Mutational analysis of a minibinder against a stage 0 sporulation protein A homolog

The target was a stage 0 sporulation protein A homolog from Eubacteriales, possibly a single domain of it.

Target sequence: MYNVALIDNDIKCLEYMSRLLEGNEHITSLTCFQQRDGYLEELQKGNIHIAFIRLGSPGLHGFSLAKATRKVSPVTRIVFLASADSHAVIAFEERASGYLVLPVKQKRLDEVVENIMKRDLWRRGGLPE

Starting binder sequence: MEEIMEEALKLFKKTKDDEEKSKEVKDYKLRARKDKESGRSTAAVTFPNGIMKTRARRNYDEAEDYVEEIFEN

All structures and all effects of mutations were computationally predicted, not measured.

(1) Thr42Lys replaced a residue in the binder's third strand that lay against target Glu22. After this mutation, the binder was predicted to lose affinity relative to the starting design. The lysine still lay against Glu22 but formed no salt bridge, and binder Arg40 added a hydrogen bond to the backbone of target Glu25. These contacts did not explain the loss.

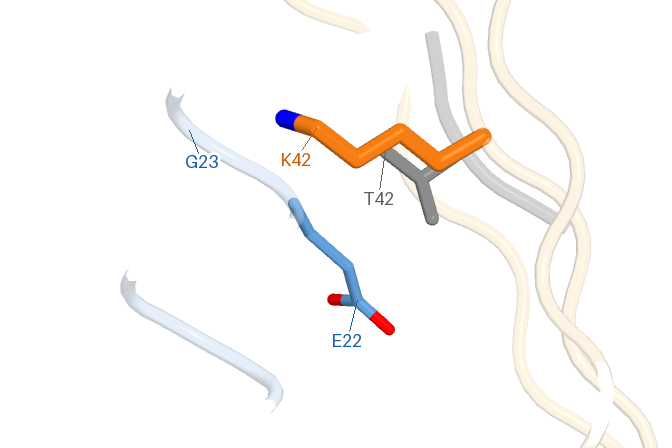
Thr42Lys beside target Glu22 and Gly23, with the old side chain in gray, the new one in orange and target residues in blue. Only one of the repeated predictions is pictured each time, with dashes for its possible hydrogen bonds; only those that persist from model to model count as bonds in the text.

(2) Glu20Ala/Arg40Tyr changed a first-strand salt bridge partner of target Arg19 and a third-strand arginine that hydrogen-bonded to the backbone of target Glu22, Asn24 and Ile27. The predicted consequence was much weaker binding, and the binder could not be placed reliably. Alanine cannot form a salt bridge, and tyrosine cannot reach several carbonyls at once as arginine does, so either mutation may have been responsible.

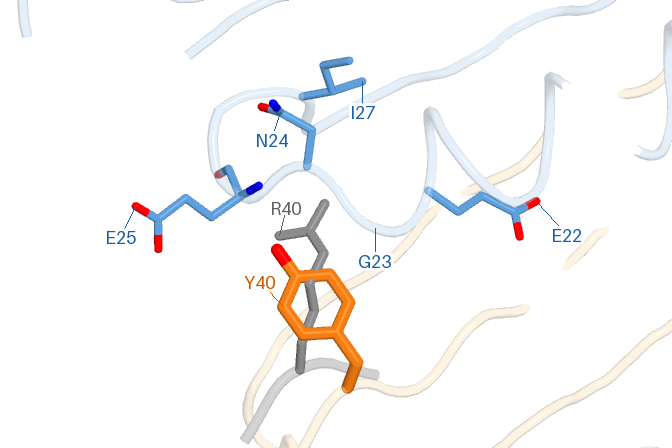
Arg40Tyr with target Glu22, Gly23, Asn24, Glu25 and Ile27.

(3) Glu20Lys/Arg57Leu reversed the charge facing target Arg19 and replaced a fourth-strand arginine that touched target Thr28 and hydrogen-bonded to its backbone. Predicted binding strength was far below that of the starting design. Neither new residue held a stable contact, and binder Arg40 and Arg55 lost hydrogen bonds to target Ile27 and Ser29, respectively. Repulsion between Lys20 and target Arg19 was a plausible cause, though it was not tested alone.

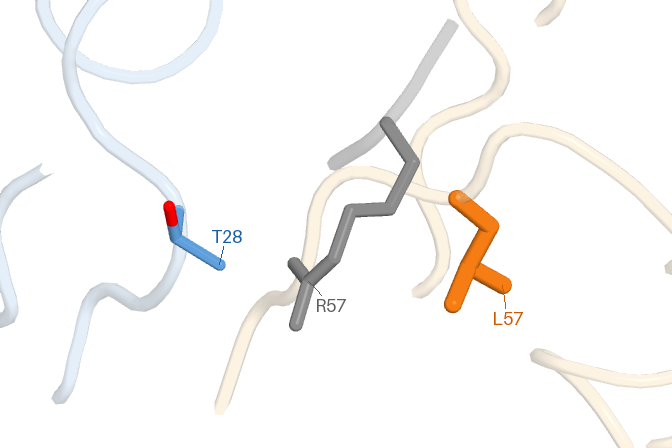
Arg57Leu with target Thr28.

(4) Arg31Gln/Ile51Leu/Ala56Gly/Arg57Lys altered four contact residues. Second-strand Arg31 had lain against target Arg19 and formed a salt bridge with target Glu22; in the fourth strand, Ile51 had touched target Phe33, and Ala56 and Arg57 had bonded to the backbone of target Thr28. Modelled recognition of the target was much poorer. Leu51 touched target Thr31 and Phe33 and Gly56 kept the backbone pairing, but Gln31 only grazed Arg19 and Lys57 made no hydrogen bond. Binder Arg33 took over the Glu22 salt bridge, which apparently did not offset the combined losses.

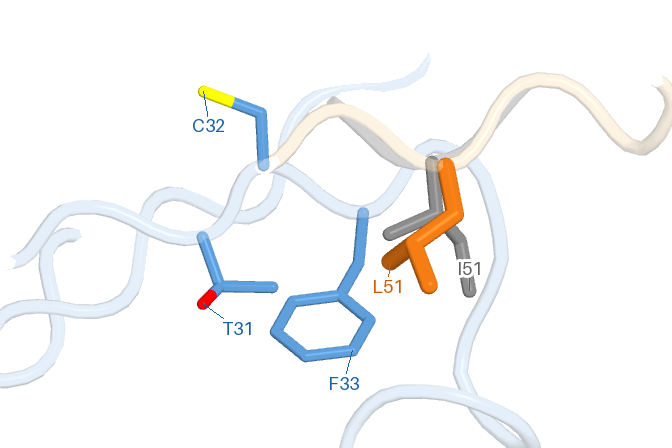
Ile51Leu with target Thr31, Cys32 and Phe33.

(5) The next mutant, Ala44Asp, changed a third-strand residue in marginal contact with target Glu22. It was predicted to hurt binding. The aspartate put a negative charge close to Glu22, and although binder Arg33 gained a salt bridge there, Thr54 and Arg57 lost their hydrogen bonds to target Glu22 and Thr28. Repulsion between the carboxylates was the likely reason.

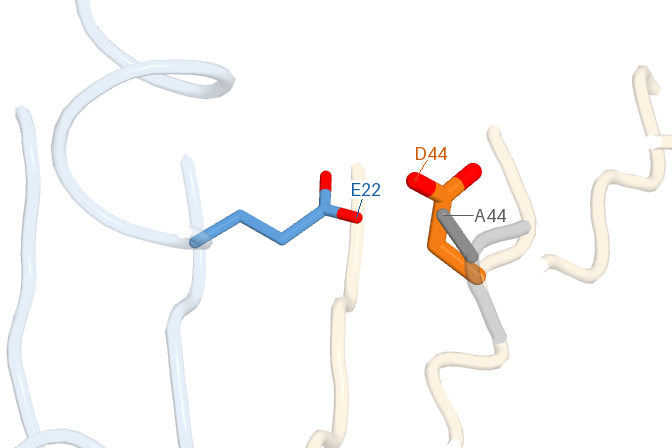
Ala44Asp with target Glu22.

(6) Met52Leu/Ala56Arg/Arg57Met/Asn73His changed the fourth-strand residue paired with target Cys32, the two that contacted target Thr28, and the C-terminal residue, which grazed target Lys45. With these mutations, computed affinity fell below that of the starting design. Leu52 and His73 preserved the old contacts, and Arg56 added a hydrogen bond to the backbone of target Glu22, while Met57 made no lasting contact. Binder Arg40 lost its bonds to target Glu22, Asn24 and Ile27, perhaps because Arg56 competed for the same site.

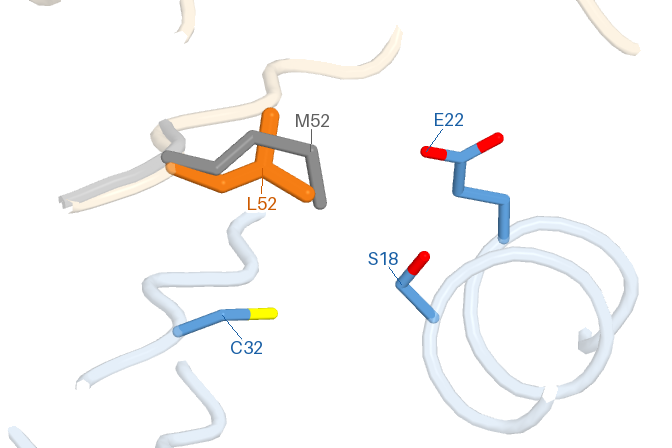
Met52Leu with target Ser18, Glu22 and Cys32.

(7) Arg55Tyr replaced a fourth-strand residue that both lay against target Ser29 and hydrogen-bonded to it. The predicted effect was weaker binding. Tyrosine kept the packing without the hydrogen bond, binder Thr42 lost contact with target Glu22, and binder Lys53 came against target Thr31 and near the like-charged target Lys45. Packing alone appeared to be a poor substitute for arginine's two interactions with the serine.

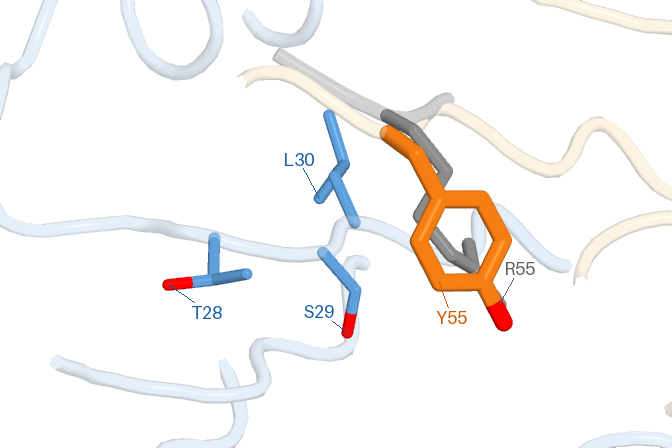
Arg55Tyr with target Thr28, Ser29 and Leu30.

(8) Thr54Ile changed a fourth-strand residue that paired with the backbone of target Leu30, touched Leu30 and target Glu22, and hydrogen-bonded to Glu22. Predicted binding strength was higher than for the starting design, and the mutant became the best design so far. Isoleucine gave up the side-chain hydrogen bond and retained the other contacts. It shares threonine's strand-favoring branched shape, and its larger nonpolar surface probably fitted better against Leu30 and the aliphatic part of Glu22.

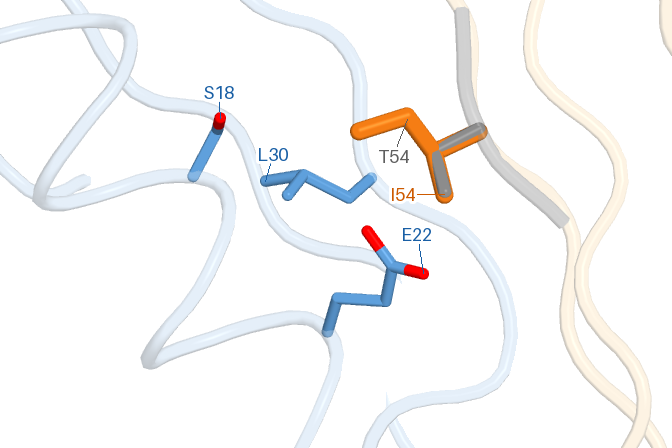
Thr54Ile with target Ser18, Glu22 and Leu30.

(9) Arg40Gln/Ile51Ala/Lys53Phe/Arg57Gln was built on the Ile54 design. Arg40 had bonded to the target backbone at Glu22, Asn24, Glu25 and Ile27, Ile51 had touched target Phe33, Lys53 had grazed target Leu30 and Thr31, and Arg57 had bonded to target Thr28. Predicted recognition was far poorer, and the binder shifted on the target. Ala51 and Phe53 touched Phe33 and Thr31, but Gln57 held no contact, Gln40 moved to target Arg19, and binder Glu20 lost its salt bridge. Removing the Arg40 anchor may have allowed the slip, although the other mutations could have contributed.

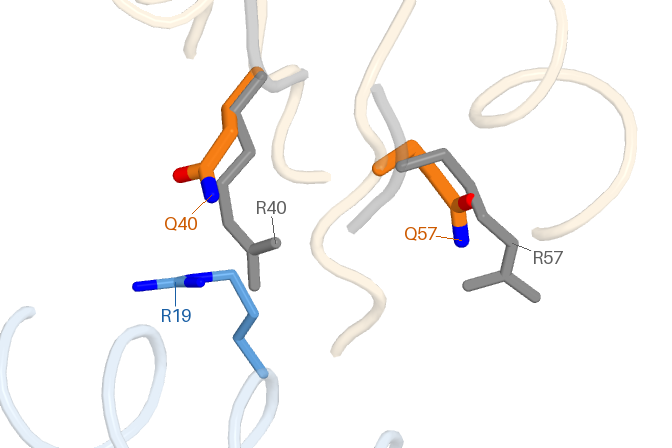
Arg40Gln and Arg57Gln with target Arg19, the old binder superposed on the new pose.

(10) Arg33Tyr/Met52His/Ile54Tyr/Arg55Phe placed rings at a second-strand position that grazed target Glu22 and at the fourth-strand positions contacting target Cys32, Leu30 and Ser29. The combination was predicted to hurt binding severely, and no dependable complex emerged. The bulky side chains may have obstructed pairing between the binder and target strands, but no single mutation could be blamed.

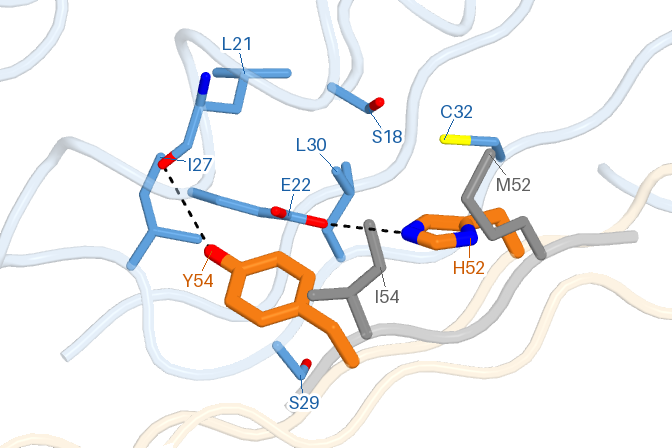
Ile54Tyr and Met52His with target Ser18, Leu21, Glu22, Ile27, Ser29, Leu30 and Cys32.

(11) Arg31Tyr/Ile51Leu/Ile54Ala/Arg58Tyr replaced the salt bridge partners of target Glu22 (Arg31) and Glu25 (Arg58), along with the isoleucines touching target Phe33 and Leu30. After these mutations, predicted affinity dropped far below that of the best design so far. The binder's placement was too uncertain to assign contacts. Simultaneous loss of charge pairing and of nonpolar bulk at position 54 was a likely explanation.

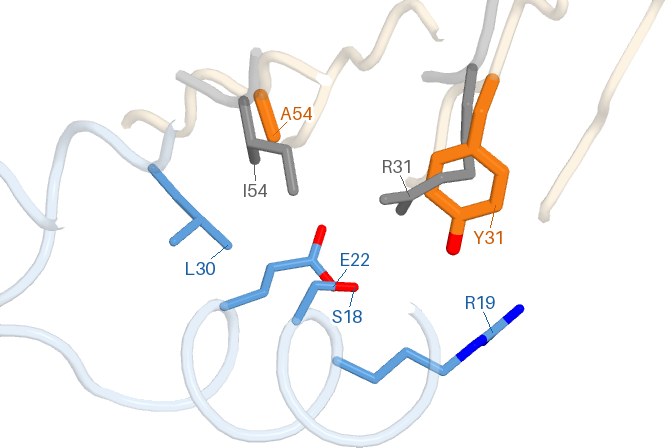
Ile54Ala and Arg31Tyr with target Ser18, Arg19, Glu22 and Leu30.

(12) Phe12Asn/Ala43Val changed residues in the binder's first helix and third strand, neither of which had a stable target contact. The predicted consequence was improved binding, and both mutations were carried forward in the new best design so far. The new residues also stayed off the target, so contacts did not explain the gain. An effect on the binder's own fold was possible, as valine favors strands.

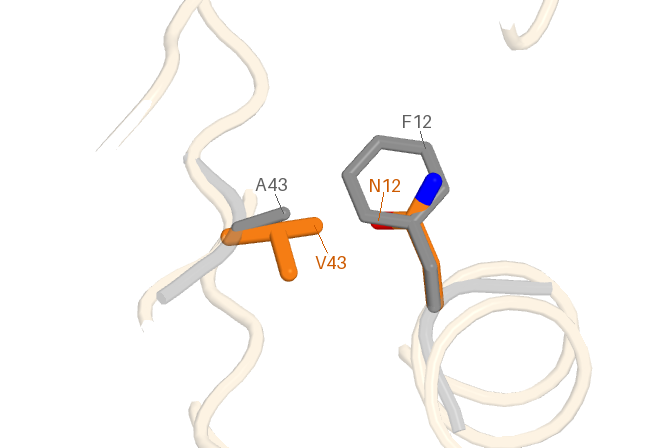
Phe12Asn and Ala43Val, with no target residue near enough to be drawn.

(13) Ala32Val/Ala56Ile enlarged a non-contacting second-strand residue and the fourth-strand residue paired with the backbone of target Thr28. Computed binding strength was about level with the best design so far, and the mutant was not retained. Val32 made no contact, whereas Ile56 added packing against target Ile27 and Thr28, and binder Arg57 regained a hydrogen bond to Thr28. Binder Arg40 lost its bonds to target Glu22, Asn24 and Ile27, which may have cancelled these gains.

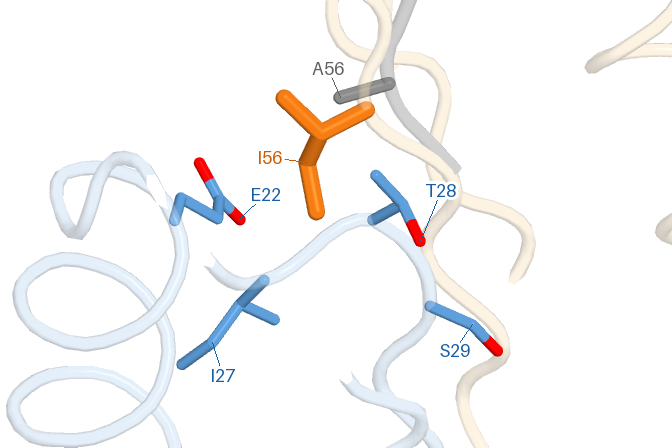
Ala56Ile with target Glu22, Ile27, Thr28 and Ser29.

(14) Arg31Glu/Lys53Val reversed the charge of the arginine lying between target Arg19 and Glu22, and shortened a lysine that grazed target Leu30 and Thr31. Modelled recognition was much poorer. Glu31 formed a salt bridge with Arg19 in place of the one with Glu22, while Val53 remained marginal. Relieving the like-charge contact with Arg19 was thus not enough; pairing with Glu22 may have mattered more, although a cost from Val53 was not excluded.

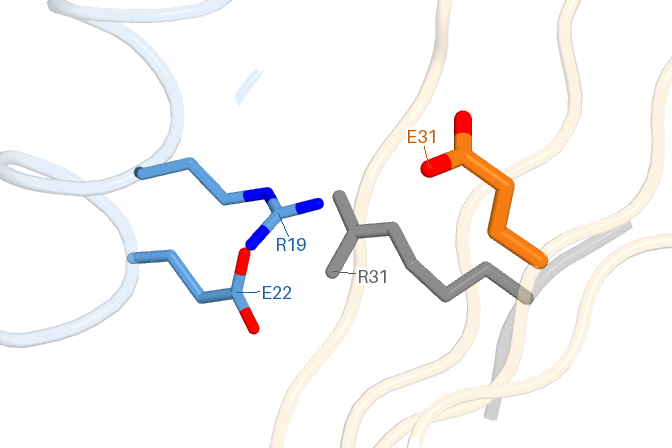
Arg31Glu with target Arg19 and Glu22.

(15) Arg40Glu reversed the charge of the residue bonded to the backbone of target Glu22, Asn24 and Ile27. This mutation alone was predicted to hurt binding greatly. The binder adopted a different pose, with Glu40 forming a salt bridge to target Arg19. Glutamate cannot donate hydrogen bonds to carbonyls, and the result suggested that Arg40 fixed the binder's position at this acidic helix end and loop.

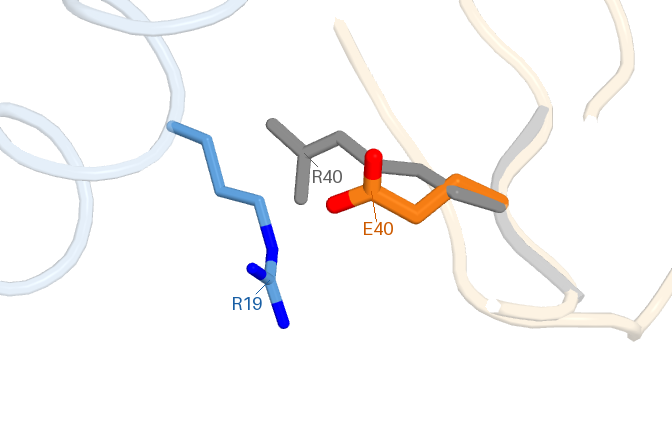
Arg40Glu with target Arg19, the old binder superposed on the new pose.

(16) Glu37Lys/Ala56Ile/Arg58Pro/Glu62Asn changed two binder loop glutamates and fourth-strand Arg58, none in stable contact with the target in the best design so far, together with Ala56, paired with target Thr28. After these mutations, the binder showed a predicted gain in affinity, and all four were carried forward. Only Ile56 contacted the target, lying against Glu22 and Thr28, and binder Arg57 again touched and hydrogen-bonded to Thr28. Added packing and fewer acidic residues may both have helped, but the credit could not be assigned, particularly as Ala56Ile had brought no gain alongside Ala32Val.

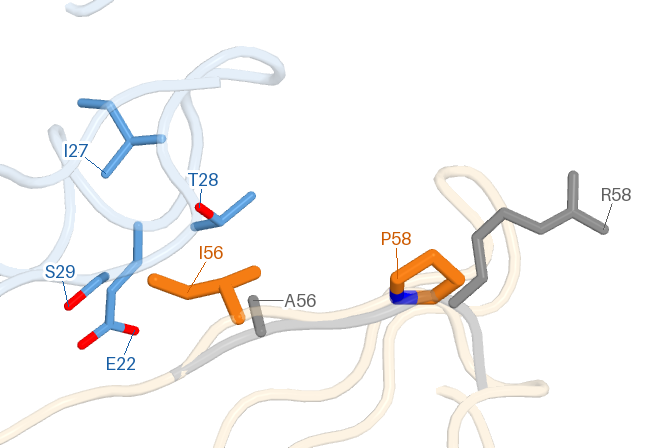
Ala56Ile and Arg58Pro with target Glu22, Ile27, Thr28 and Ser29.

(17) Arg57Trp removed the arginine that touched target Thr28 and bonded to its backbone. Binding was predicted to hold roughly steady, and the best design so far was kept. Tryptophan made no lasting contact, and binder Ile56 lost its contact with target Glu22. The Arg57 interactions therefore seemed dispensable here, suggesting that the earlier losses involving this position owed more to the accompanying mutations.

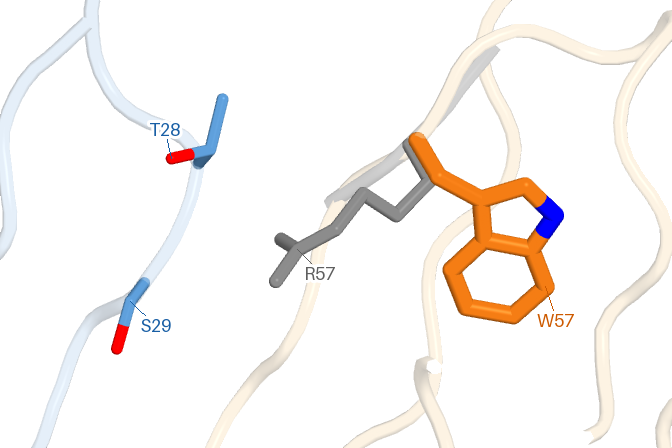
Arg57Trp with target Thr28 and Ser29.

(18) Arg55Asn/Asn73Lys changed the partner of target Ser29 and the terminal residue that grazed target Lys45. Predicted binding strength was lower than for the best design so far. Asn55 hydrogen-bonded to Ser29 without packing against it, Lys73 remained peripheral, and binder Arg57 no longer lay against target Thr28. Taken with Arg55Tyr, this suggested that position 55 needed both packing and hydrogen bonding, although positive charge near target Lys45, which binder Lys53 again approached, may also have counted.

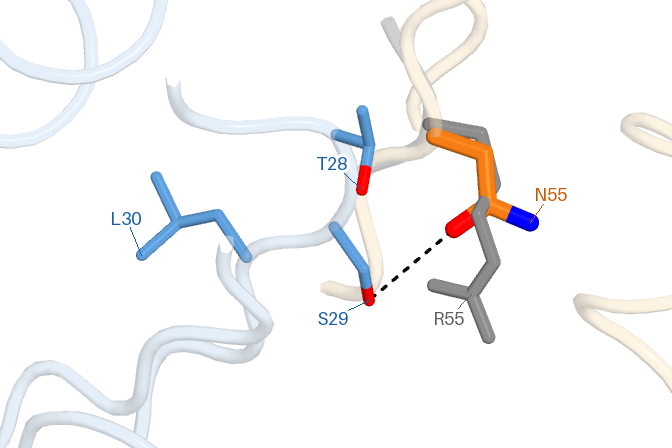
Arg55Asn with target Thr28, Ser29 and Leu30.

(19) Ile54Leu/Asn73His replaced the isoleucine touching target Glu22 and Leu30 and the terminal residue near target Lys45. Predicted recognition was essentially intact, and the mutant was not adopted. Leu54 kept the backbone pairing and packing with Leu30, and His73 stayed marginal. Positions 54 and 56 both lost contact with Glu22, but binder Thr42 gained a hydrogen bond to it, possibly in compensation.

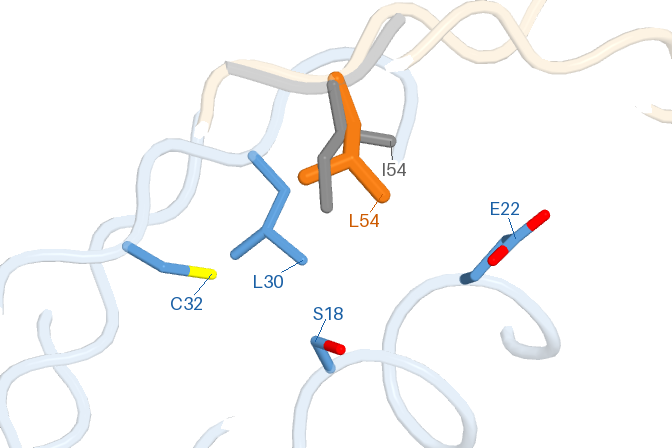
Ile54Leu with target Ser18, Glu22, Leu30 and Cys32.

The best design overall was mutant 16, which carried Phe12Asn/Glu37Lys/Ala43Val/Thr54Ile/Ala56Ile/Arg58Pro/Glu62Asn. It was predicted to bind far better than the starting design, and its interface was modelled with confidence.

Final binder sequence: MEEIMEEALKLNKKTKDDEEKSKEVKDYKLRARKDKKSGRSTVAVTFPNGIMKIRIRPNYDNAEDYVEEIFEN

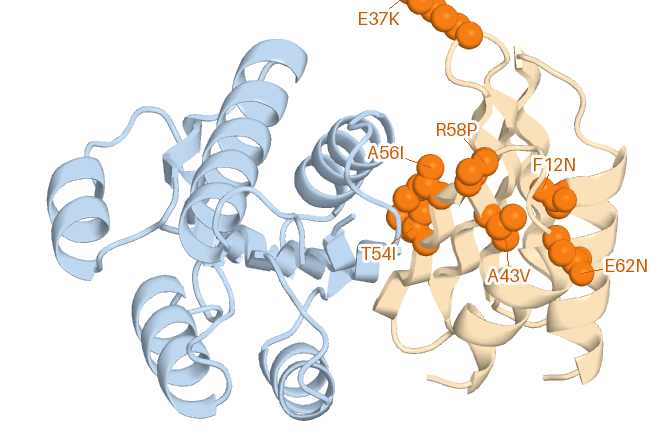
The final complex, with the target in pale blue, the binder in pale orange and side chains differing from the start as orange spheres.

The predictions favored a binder strand running along the target's exposed strand, with the backbones of binder residues 50, 52, 54 and 56 bonded to target Gln34, Cys32, Leu30 and Thr28. Along it, they favored a nonpolar residue against target Phe33 (Ile51), Met52 against Cys32, isoleucine or leucine at 54 against Leu30, and Arg55 against Ser29. Isoleucine at 56 added packing, though its benefit was not isolated, and position 57 tolerated replacement by tryptophan.

Around the neighboring target helix, the predictions most clearly favored binder Arg40, bonded to the backbone of the following loop, with Thr42 against target Glu22. Binder Arg31 and Glu20, paired with target Glu22 and Arg19, also appeared worth keeping, although each was changed only in combination. The predictions argued against replacing Arg40, acidic residues at 31 or 44, lysine at 42, tyrosine at 55, and introducing several bulky rings along the paired strand at once.